Substitutions in a minibinder against ribosomal silencing factor RsfS

The site on RsfS, from a Phycisphaerae bacterium, posed a mixed chemical problem: a binder had to cover aromatic and aliphatic side chains while accommodating the acidic residues and backbone groups among them. The starting design was an 84-residue helical minibinder, and each step was compared with the working design, the best so far. All structures and effects came from computational prediction, and none was confirmed by experiment.

Target sequence: MGRRAVKAKKDARLREAMTAGAVTRTARRGTSNAQQAAALRLAVDSARVLADDRCEDVLVLDLRGLSGFCDYFVIATGTSDRQMRATCEHVEDLAADRGEKPFSRAGMDGSSWLILDFVDVVVHVFDSEHRDYYELETLWGDAPRIEWQR

Starting binder: SSREEVRREAEKLRELIEEVASLGPSSRILAILLEIAIRMYLKGIADDSITDPEARERKRRKAEALRRRLEELVREAREAEAAQ

Predicted complex (target, then binder):
């Protein structure tokens, strides 16, 4: 088996793993226009909370059809460890007012990359160094940006 | 040799995919981070159209840093799951 065939086979397995996740997600997505609208509202309002708390470079990416695990990324740059944790708490308070809780969270005891996973919406808050280092928005440069400002 | 590096990193990601799958659906953070790492490889390292050696090396270092972070998070998730 040549090198091209081995590489193509490994690339296919990686795409298969991502497709398996997408199939799981798509079965759920087909059930409610209200759920789709609620996800969009949460993404937009989360971005507004982050900006109100003075996070920088806030954006919303539409990942529908591009991600196997969520519909929207909300991405922001925080200015200090304390501010990053506080603004994530404010996003959680916003979600709680709508009867939603994070399914999972990461980085809350650290300071460089905090994640709130609301299933359809995933919020990423980076410090400046890690925002520039990972450049998540570049990885999804093909994703439409959602306007969130008033 | 750069193709050998892509092959090695793809194998490491495949192993992480299997490891995340063994933790089940409750490992959504790890799945999200793995999707990011896979996209780094598909759009950056595995894309032969990127010809600038410095750009390829920078993307390689980013993917490697994320892979190391994923391994740490998987270890932490296993320890937390075992403590339950």
């Amino acid at each position: 088996m040549g090198r091209r065939a081995v590489k193509a086979k490994k690339d296919a397995r990686l795409r298969e793993a991502m497709t398996a996740g997408a199939v799981t997600r798509t079965a759920r997505r087909g059930t409610s226009n209200a759920q789709q609208a609620a996800a969009l509202r949460l993404a937009v309002d989360s971005a507004r909370v982050l900006a109100d708390d003075r996070c920088e470079d806030v954006l919303v990416l539409d990942l529908r059809g591009l991600s196997g695990f969520c519909d929207y990324f909300v991405i922001a740059t925080g200015t200090s460890d304390r501010q990053m944790r506080a603004t994530c708490e404010h996003v959680e308070d916003l979600a709680a007012d709508r009867g939603e809780k994070p399914f999972s969270r990461a980085g809350m005891d650290g300071s460089s990359w905090l994640i709130l996973d609301f299933v359809d919406v995933v919020v990423h808050v980076f410090d400046s160094e890690h925002r520039d280092y990972y450049e998540l928005e570049t990885l999804w440069g093909d994703a439409p940006r959602i306007e969130w400002q008033r | 040799s750069s193709r050998e590096e892509v092959r090695r990193e793809a194998e490491k990601l495949r192993e992480l995919i299997e490891e995340v799958a063994s933790l089940g659906p409750s490992s959504r953070i790890l799945a999200i981070l793995l999707e990011i790492a896979i996209r780094m490889y598909l759009k950056g390292i595995a894309d032969d159209s990127i010809t600038d050696p410095e750009a390829r090396e920078r993307k390689r270092r980013k993917a490697e840093a994320l892979r190391r972070r994923l391994e740490e998070l998987v270890r932490e998730a296993r320890e937390a799951e075992a403590a339950q």

Substituted positions belong to the binder, and the residues they touch belong to the target.

1. A31L changed a helix 2 alanine resting on target F69, and R56K a helix 3 residue without steady contact. The pair came out ahead in the prediction and was kept. L31 still met F69, plausibly covering more of the ring, although neither substitution was tested alone.

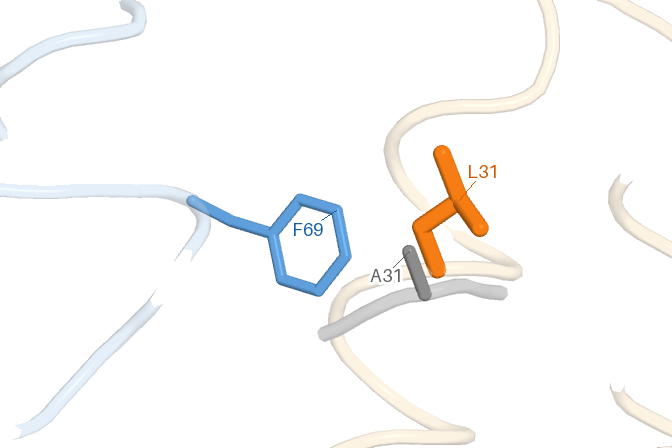
A31L beside target F69, with the old side chain gray, the new one orange and target residues blue. Only one of the repeated predictions is pictured each time, with dashes for its possible hydrogen bonds; the description keeps to bonds found in a majority of the models.

2. R3K, I36N and A46E were combined. Binder R3 had grazed the target, I36 lay against W113, L136 and W140, and A46 made a backbone hydrogen bond to K7. The variant fell behind. N36 hydrogen-bonded to W140 but lost W113, and K3 and E46 had no steady partners. An amide may have suited this hydrophobic patch poorly.

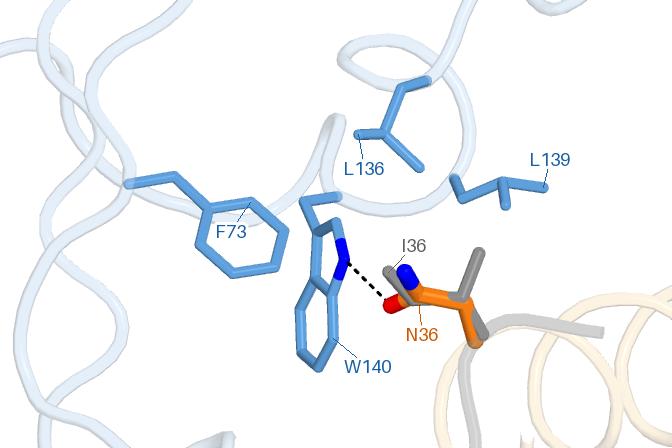
I36N near target F73, L136, L139 and W140, with the old binder laid onto the new pose.

3. L66F replaced a helix 3 leucine touching target W113 and Y134. It came out far ahead and joined the working design. F66 kept both partners, the pose shifted, and binder R69 gained a salt bridge to D109 and a hydrogen bond to Y134, while binder K62 lost its salt bridge to E135. The broad ring probably fitted the two aromatics better.

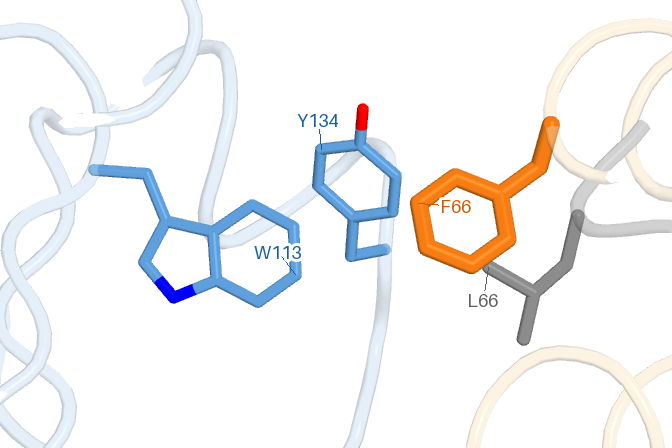
L66F with target W113 and Y134.

4. S27L altered a loop serine that had no steady target contact. The prediction put it far behind. No reliable binding pose emerged, and the contacts offered no explanation.

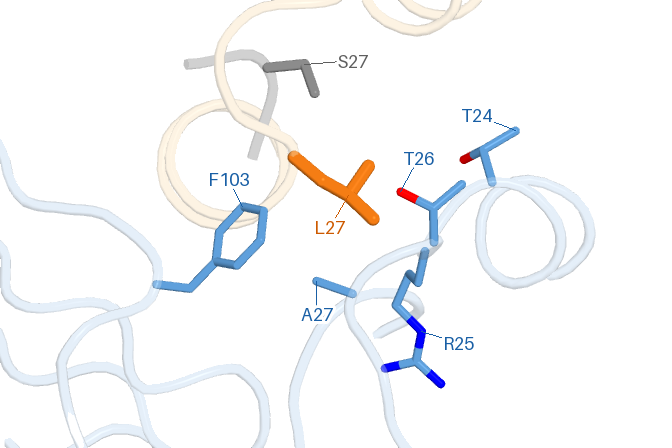
S27L near target T24, R25, T26, A27 and F103, with the variant laid onto the earlier design's pose.

5. L33M and E35K were both in helix 2. L33 had touched target M108 and W113, while E35 hydrogen-bonded to S67 and the G68 backbone and lay against F69 and W140. This pair finished far behind. In a shifted pose, M33 kept its partners and added I115, but K35 retained only F69. Lysine cannot accept hydrogen bonds as a carboxylate does, making it the likelier cause.

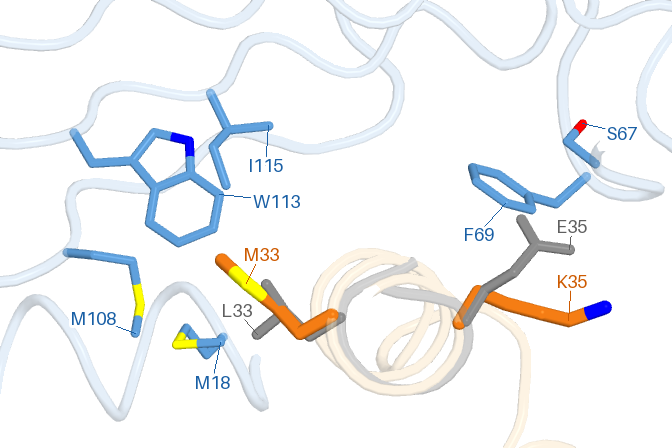
E35K and L33M near target S67, F69, M108, W113 and I115, with the old binder laid onto the new pose.

6. K12R exchanged basic residues at a helix 1 position lacking steady contact. It came out about level and was not kept. R12 also found no partner. The pose moved and binder R69 lost its hydrogen bond to Y134, apparently at little cost.

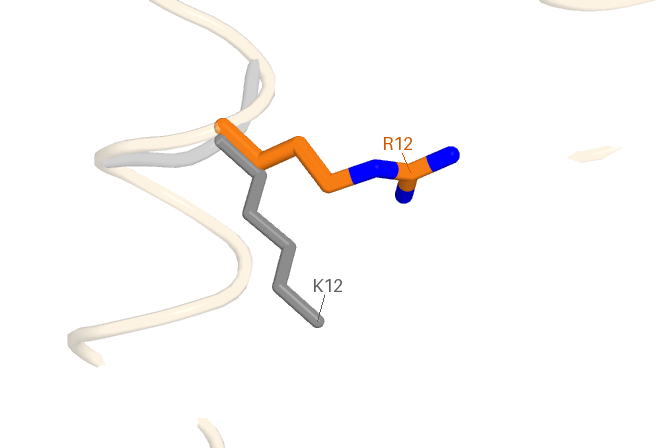
K12R, with no target residue close enough to draw and the old binder laid onto the new pose.

7. R3K and A21S changed helix 1 residues without steady contacts, and M40V shortened a helix 2 side chain touching target Y134 and L139. Together they fell far behind. The binder shifted and V40 reached only L139. Methionine's length may have been needed to span both residues, though M40V was not isolated.

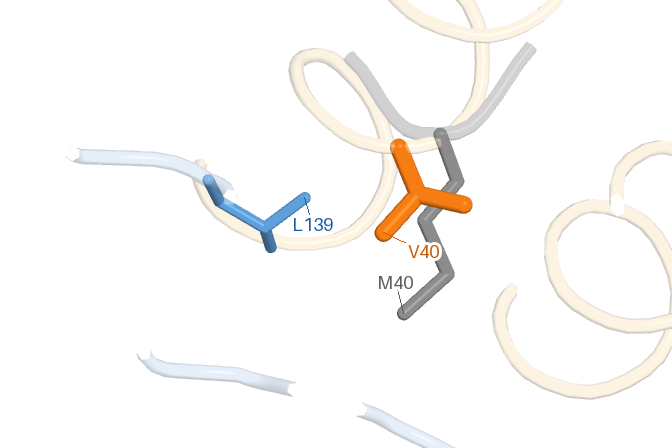
M40V beside target L139, with the old binder laid onto the new pose.

8. E4Q, at a position without steady contact, accompanied E35W and F66L. E35 had bonded to the target's S67–G68 loop, and F66 had met W113 and Y134. The result was far behind the working design. W35 added contact with F73 but made neither hydrogen bond, binder L66 kept only W113, and binder R69 lost D109 and Y134 as the pose moved. Either interface substitution could have been responsible.

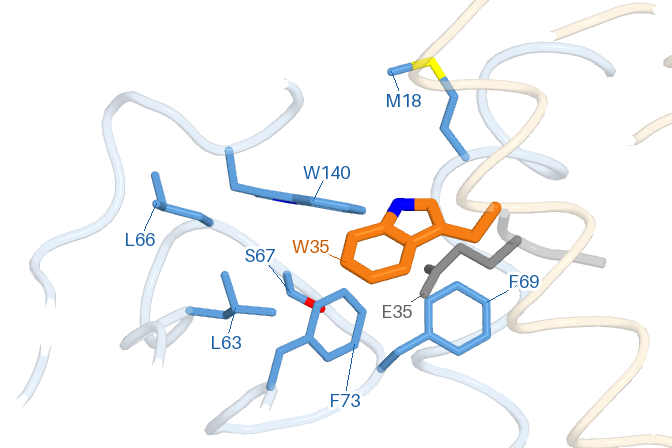
E35W among target M18, L63, L66, S67, F69, F73 and W140.

9. F66I alone replaced the ring lying against target W113 and Y134. It came out far behind. I66 made no steady contact, and in the altered pose binder R69 lost both partners and R39 its salt bridge to D142. A shorter, β-branched side chain apparently could not stand in for the ring.

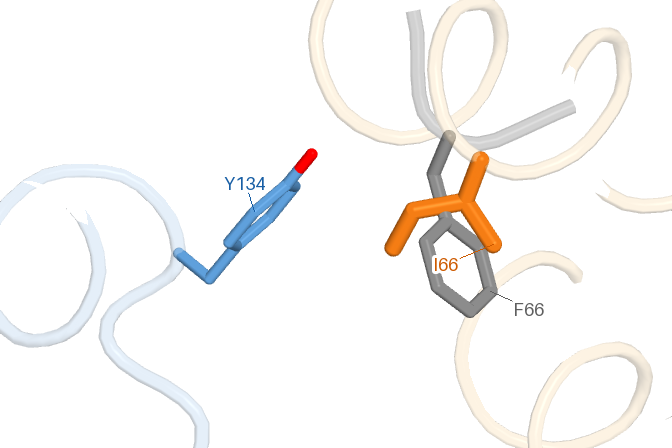
F66I near target Y134, with the old binder laid onto the new pose.

10. A21Q changed a residue without steady contact. R39V removed a helix 2 arginine that touched target L139 and W140, hydrogen-bonded to the L139 backbone and paired with D142. The prediction was essentially unchanged, and neither was adopted. In a shifted pose, V39 kept only the nonpolar contacts, while Q21 bonded to the backbone of target A17. The arginine's polar contacts were either dispensable or offset by gains elsewhere.

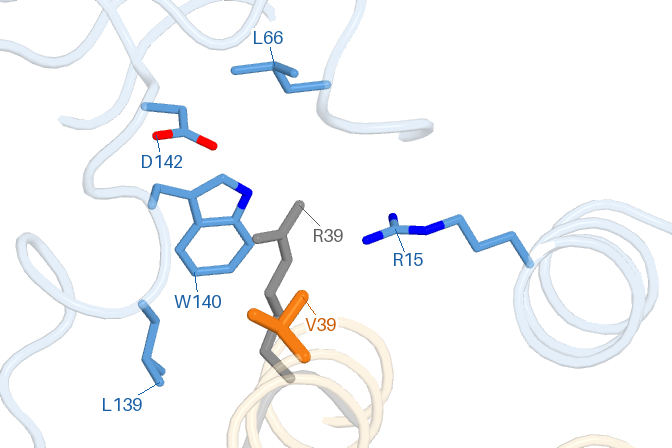
R39V near target R15, L66, L139, W140 and D142.

11. F66L and R69K altered helix 3, where F66 touched target W113 and Y134 and R69 bonded to D109 and Y134. The variant landed far behind. The pose moved, binder L66 held only W113, and K69 had no steady partner. Given step 3, losing the ring could have sufficed, leaving the cost of R69K uncertain.

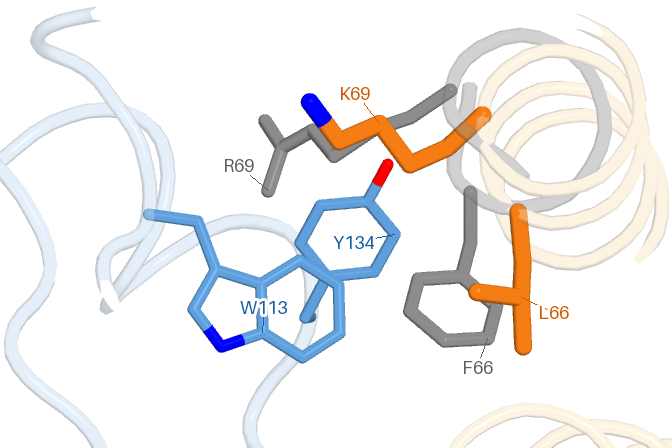
F66L and R69K near target W113 and Y134, with the old binder laid onto the new pose.

12. S27L in the loop, I45V in helix 2 and R58A in helix 3 all replaced residues without steady target contacts. The combination came out ahead, and all three were carried forward. None of the new side chains engaged the target steadily. Elsewhere, binder K59 paired with E135, I32 gained F73 but lost D117, and I29 lost S104 and R105. The benefit seemed indirect, and the contrast with step 4 suggested that the effect of L27 depended on the accompanying substitutions.

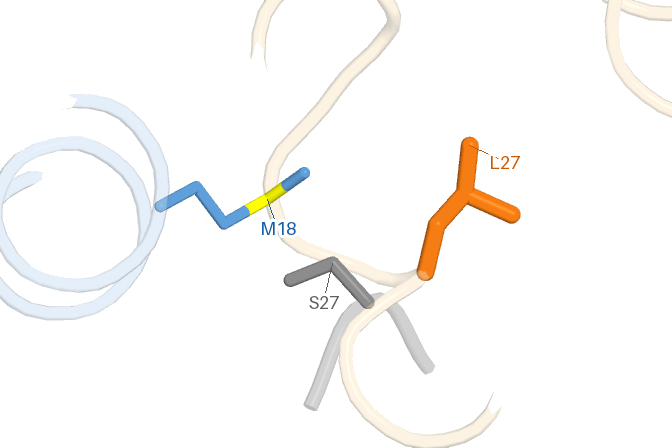
S27L near target M18.

13. A21L, E35L and K62E were made together. A21 had brushed target M18, E35 bonded to S67 and G68, and K62 lay against Y133 and bonded to its backbone. The prediction left this variant far behind, without a dependable pose. Leucine could not replace the glutamate's hydrogen bonds, and E62 may have been repelled by target E135, but these effects were not separated.

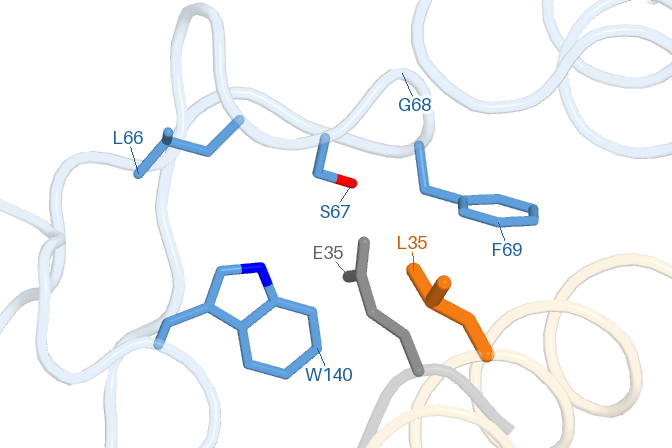
E35L near target L66, S67, G68, F69 and W140.

14. L31K, I36N and R69L replaced, respectively, a contact with target F69, packing against W113, L136 and W140, and a salt bridge to D109. They came out far behind. After a shift in pose, K31 still met F69, N36 bonded to W140 but again lost W113, and L69 only grazed Y134. Polar groups on hydrophobic surface and the lost charge pair may each have contributed.

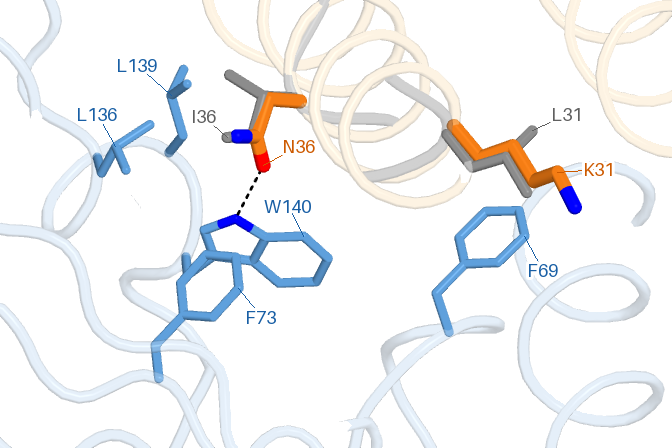
I36N and L31K near target F69, F73, L136, L139 and W140, with the old binder laid onto the new pose.

15. R28M and I36W both altered helix 2. R28 had paired with target D117, bonded to the F69 and V119 backbones and lain against F103, while I36 met W113, L136 and W140. The pair ended far behind, and no trustworthy pose was obtained. Methionine lacked the arginine's charge and hydrogen-bond donors, and tryptophan may have been too bulky for position 36.

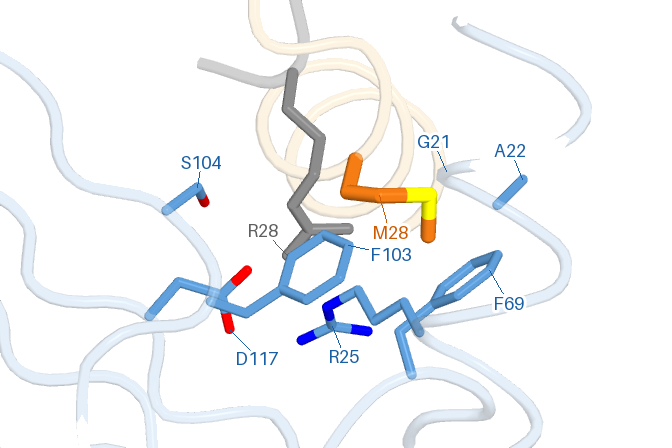
R28M near target R25, F69, F103, S104 and D117.

16. I32V shortened a helix 2 residue touching target F73 and V122, and K62L replaced the lysine at Y133. This variant trailed far behind. V32 lost V122, whereas L62 still had a backbone hydrogen bond with Y133 and added contact with Y134. The pose shifted, costing binder L33 its contact with M108 and R39 its salt bridge. Underfilling at position 32 was a plausible but unisolated cause.

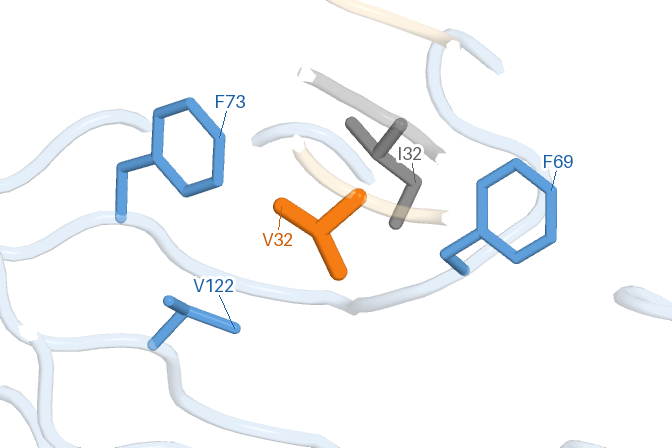
I32V near target F69, F73 and V122, with the old binder laid onto the new pose.

17. G24L changed a loop glycine without steady contact, while I36N and F66L replaced residues that shared target W113 and also touched L136, W140 or Y134. The set came out far behind and gave no reliable pose. Weaker packing around W113 was a likely reason, although the loop may also have needed glycine's flexibility.

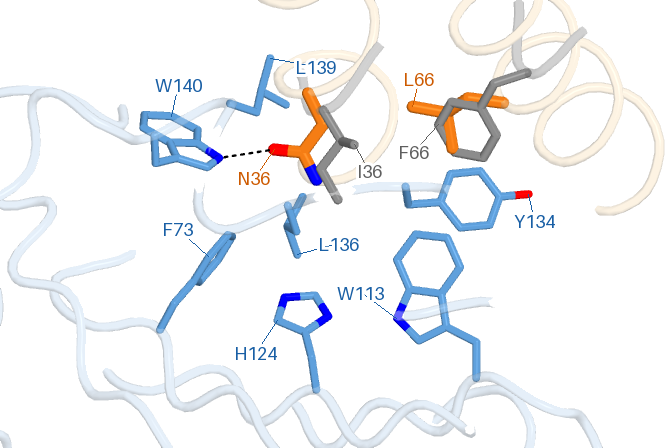
I36N and F66L near target F73, W113, H124, Y134, L136, L139 and W140.

The best design overall was that of step 12, carrying S27L, A31L, I45V, R56K, R58A and L66F. It came out far ahead of the start, with a confidently predicted interface.

Final binder: SSREEVRREAEKLRELIEEVASLGPSLRILLILLEIAIRMYLKGVADDSITDPEAKEAKRRKAEAFRRRLEELVREAREAEAAQ

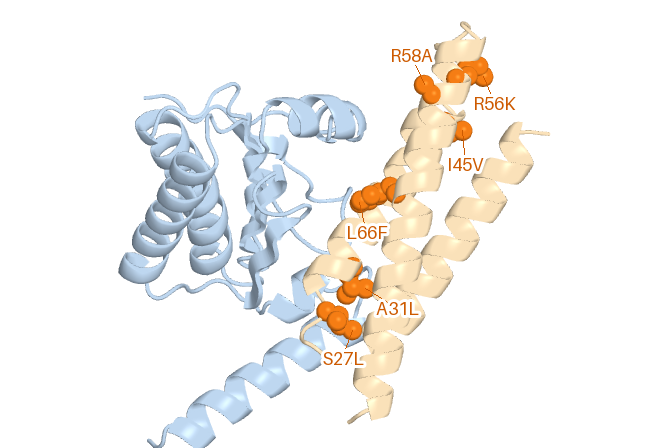
The final complex, with the target pale blue, the binder pale orange and side chains differing from the start as orange spheres.

The predictions favored a hydrophobic helix 2 face supported by an aromatic residue from helix 3. The clearest preference was for phenylalanine, over leucine or isoleucine, at binder position 66 against target W113 and Y134. Evidence elsewhere came from combined substitutions. It favored leucine at binder position 31 on target F69, isoleucine at 32 on F73 and V122, isoleucine at 36 on W113, L136 and W140, and methionine at 40 across Y134 and L139.

Around this core, the favored designs kept binder R28 paired with target D117, E35 accepting hydrogen bonds from the S67–G68 loop, K62 at Y133 and R69 paired with D109. Position 39 appeared more tolerant. The predictions argued against shortening the core side chains, placing a polar or very bulky residue at 36, or replacing the carboxylate at 35 with a basic or hydrophobic group.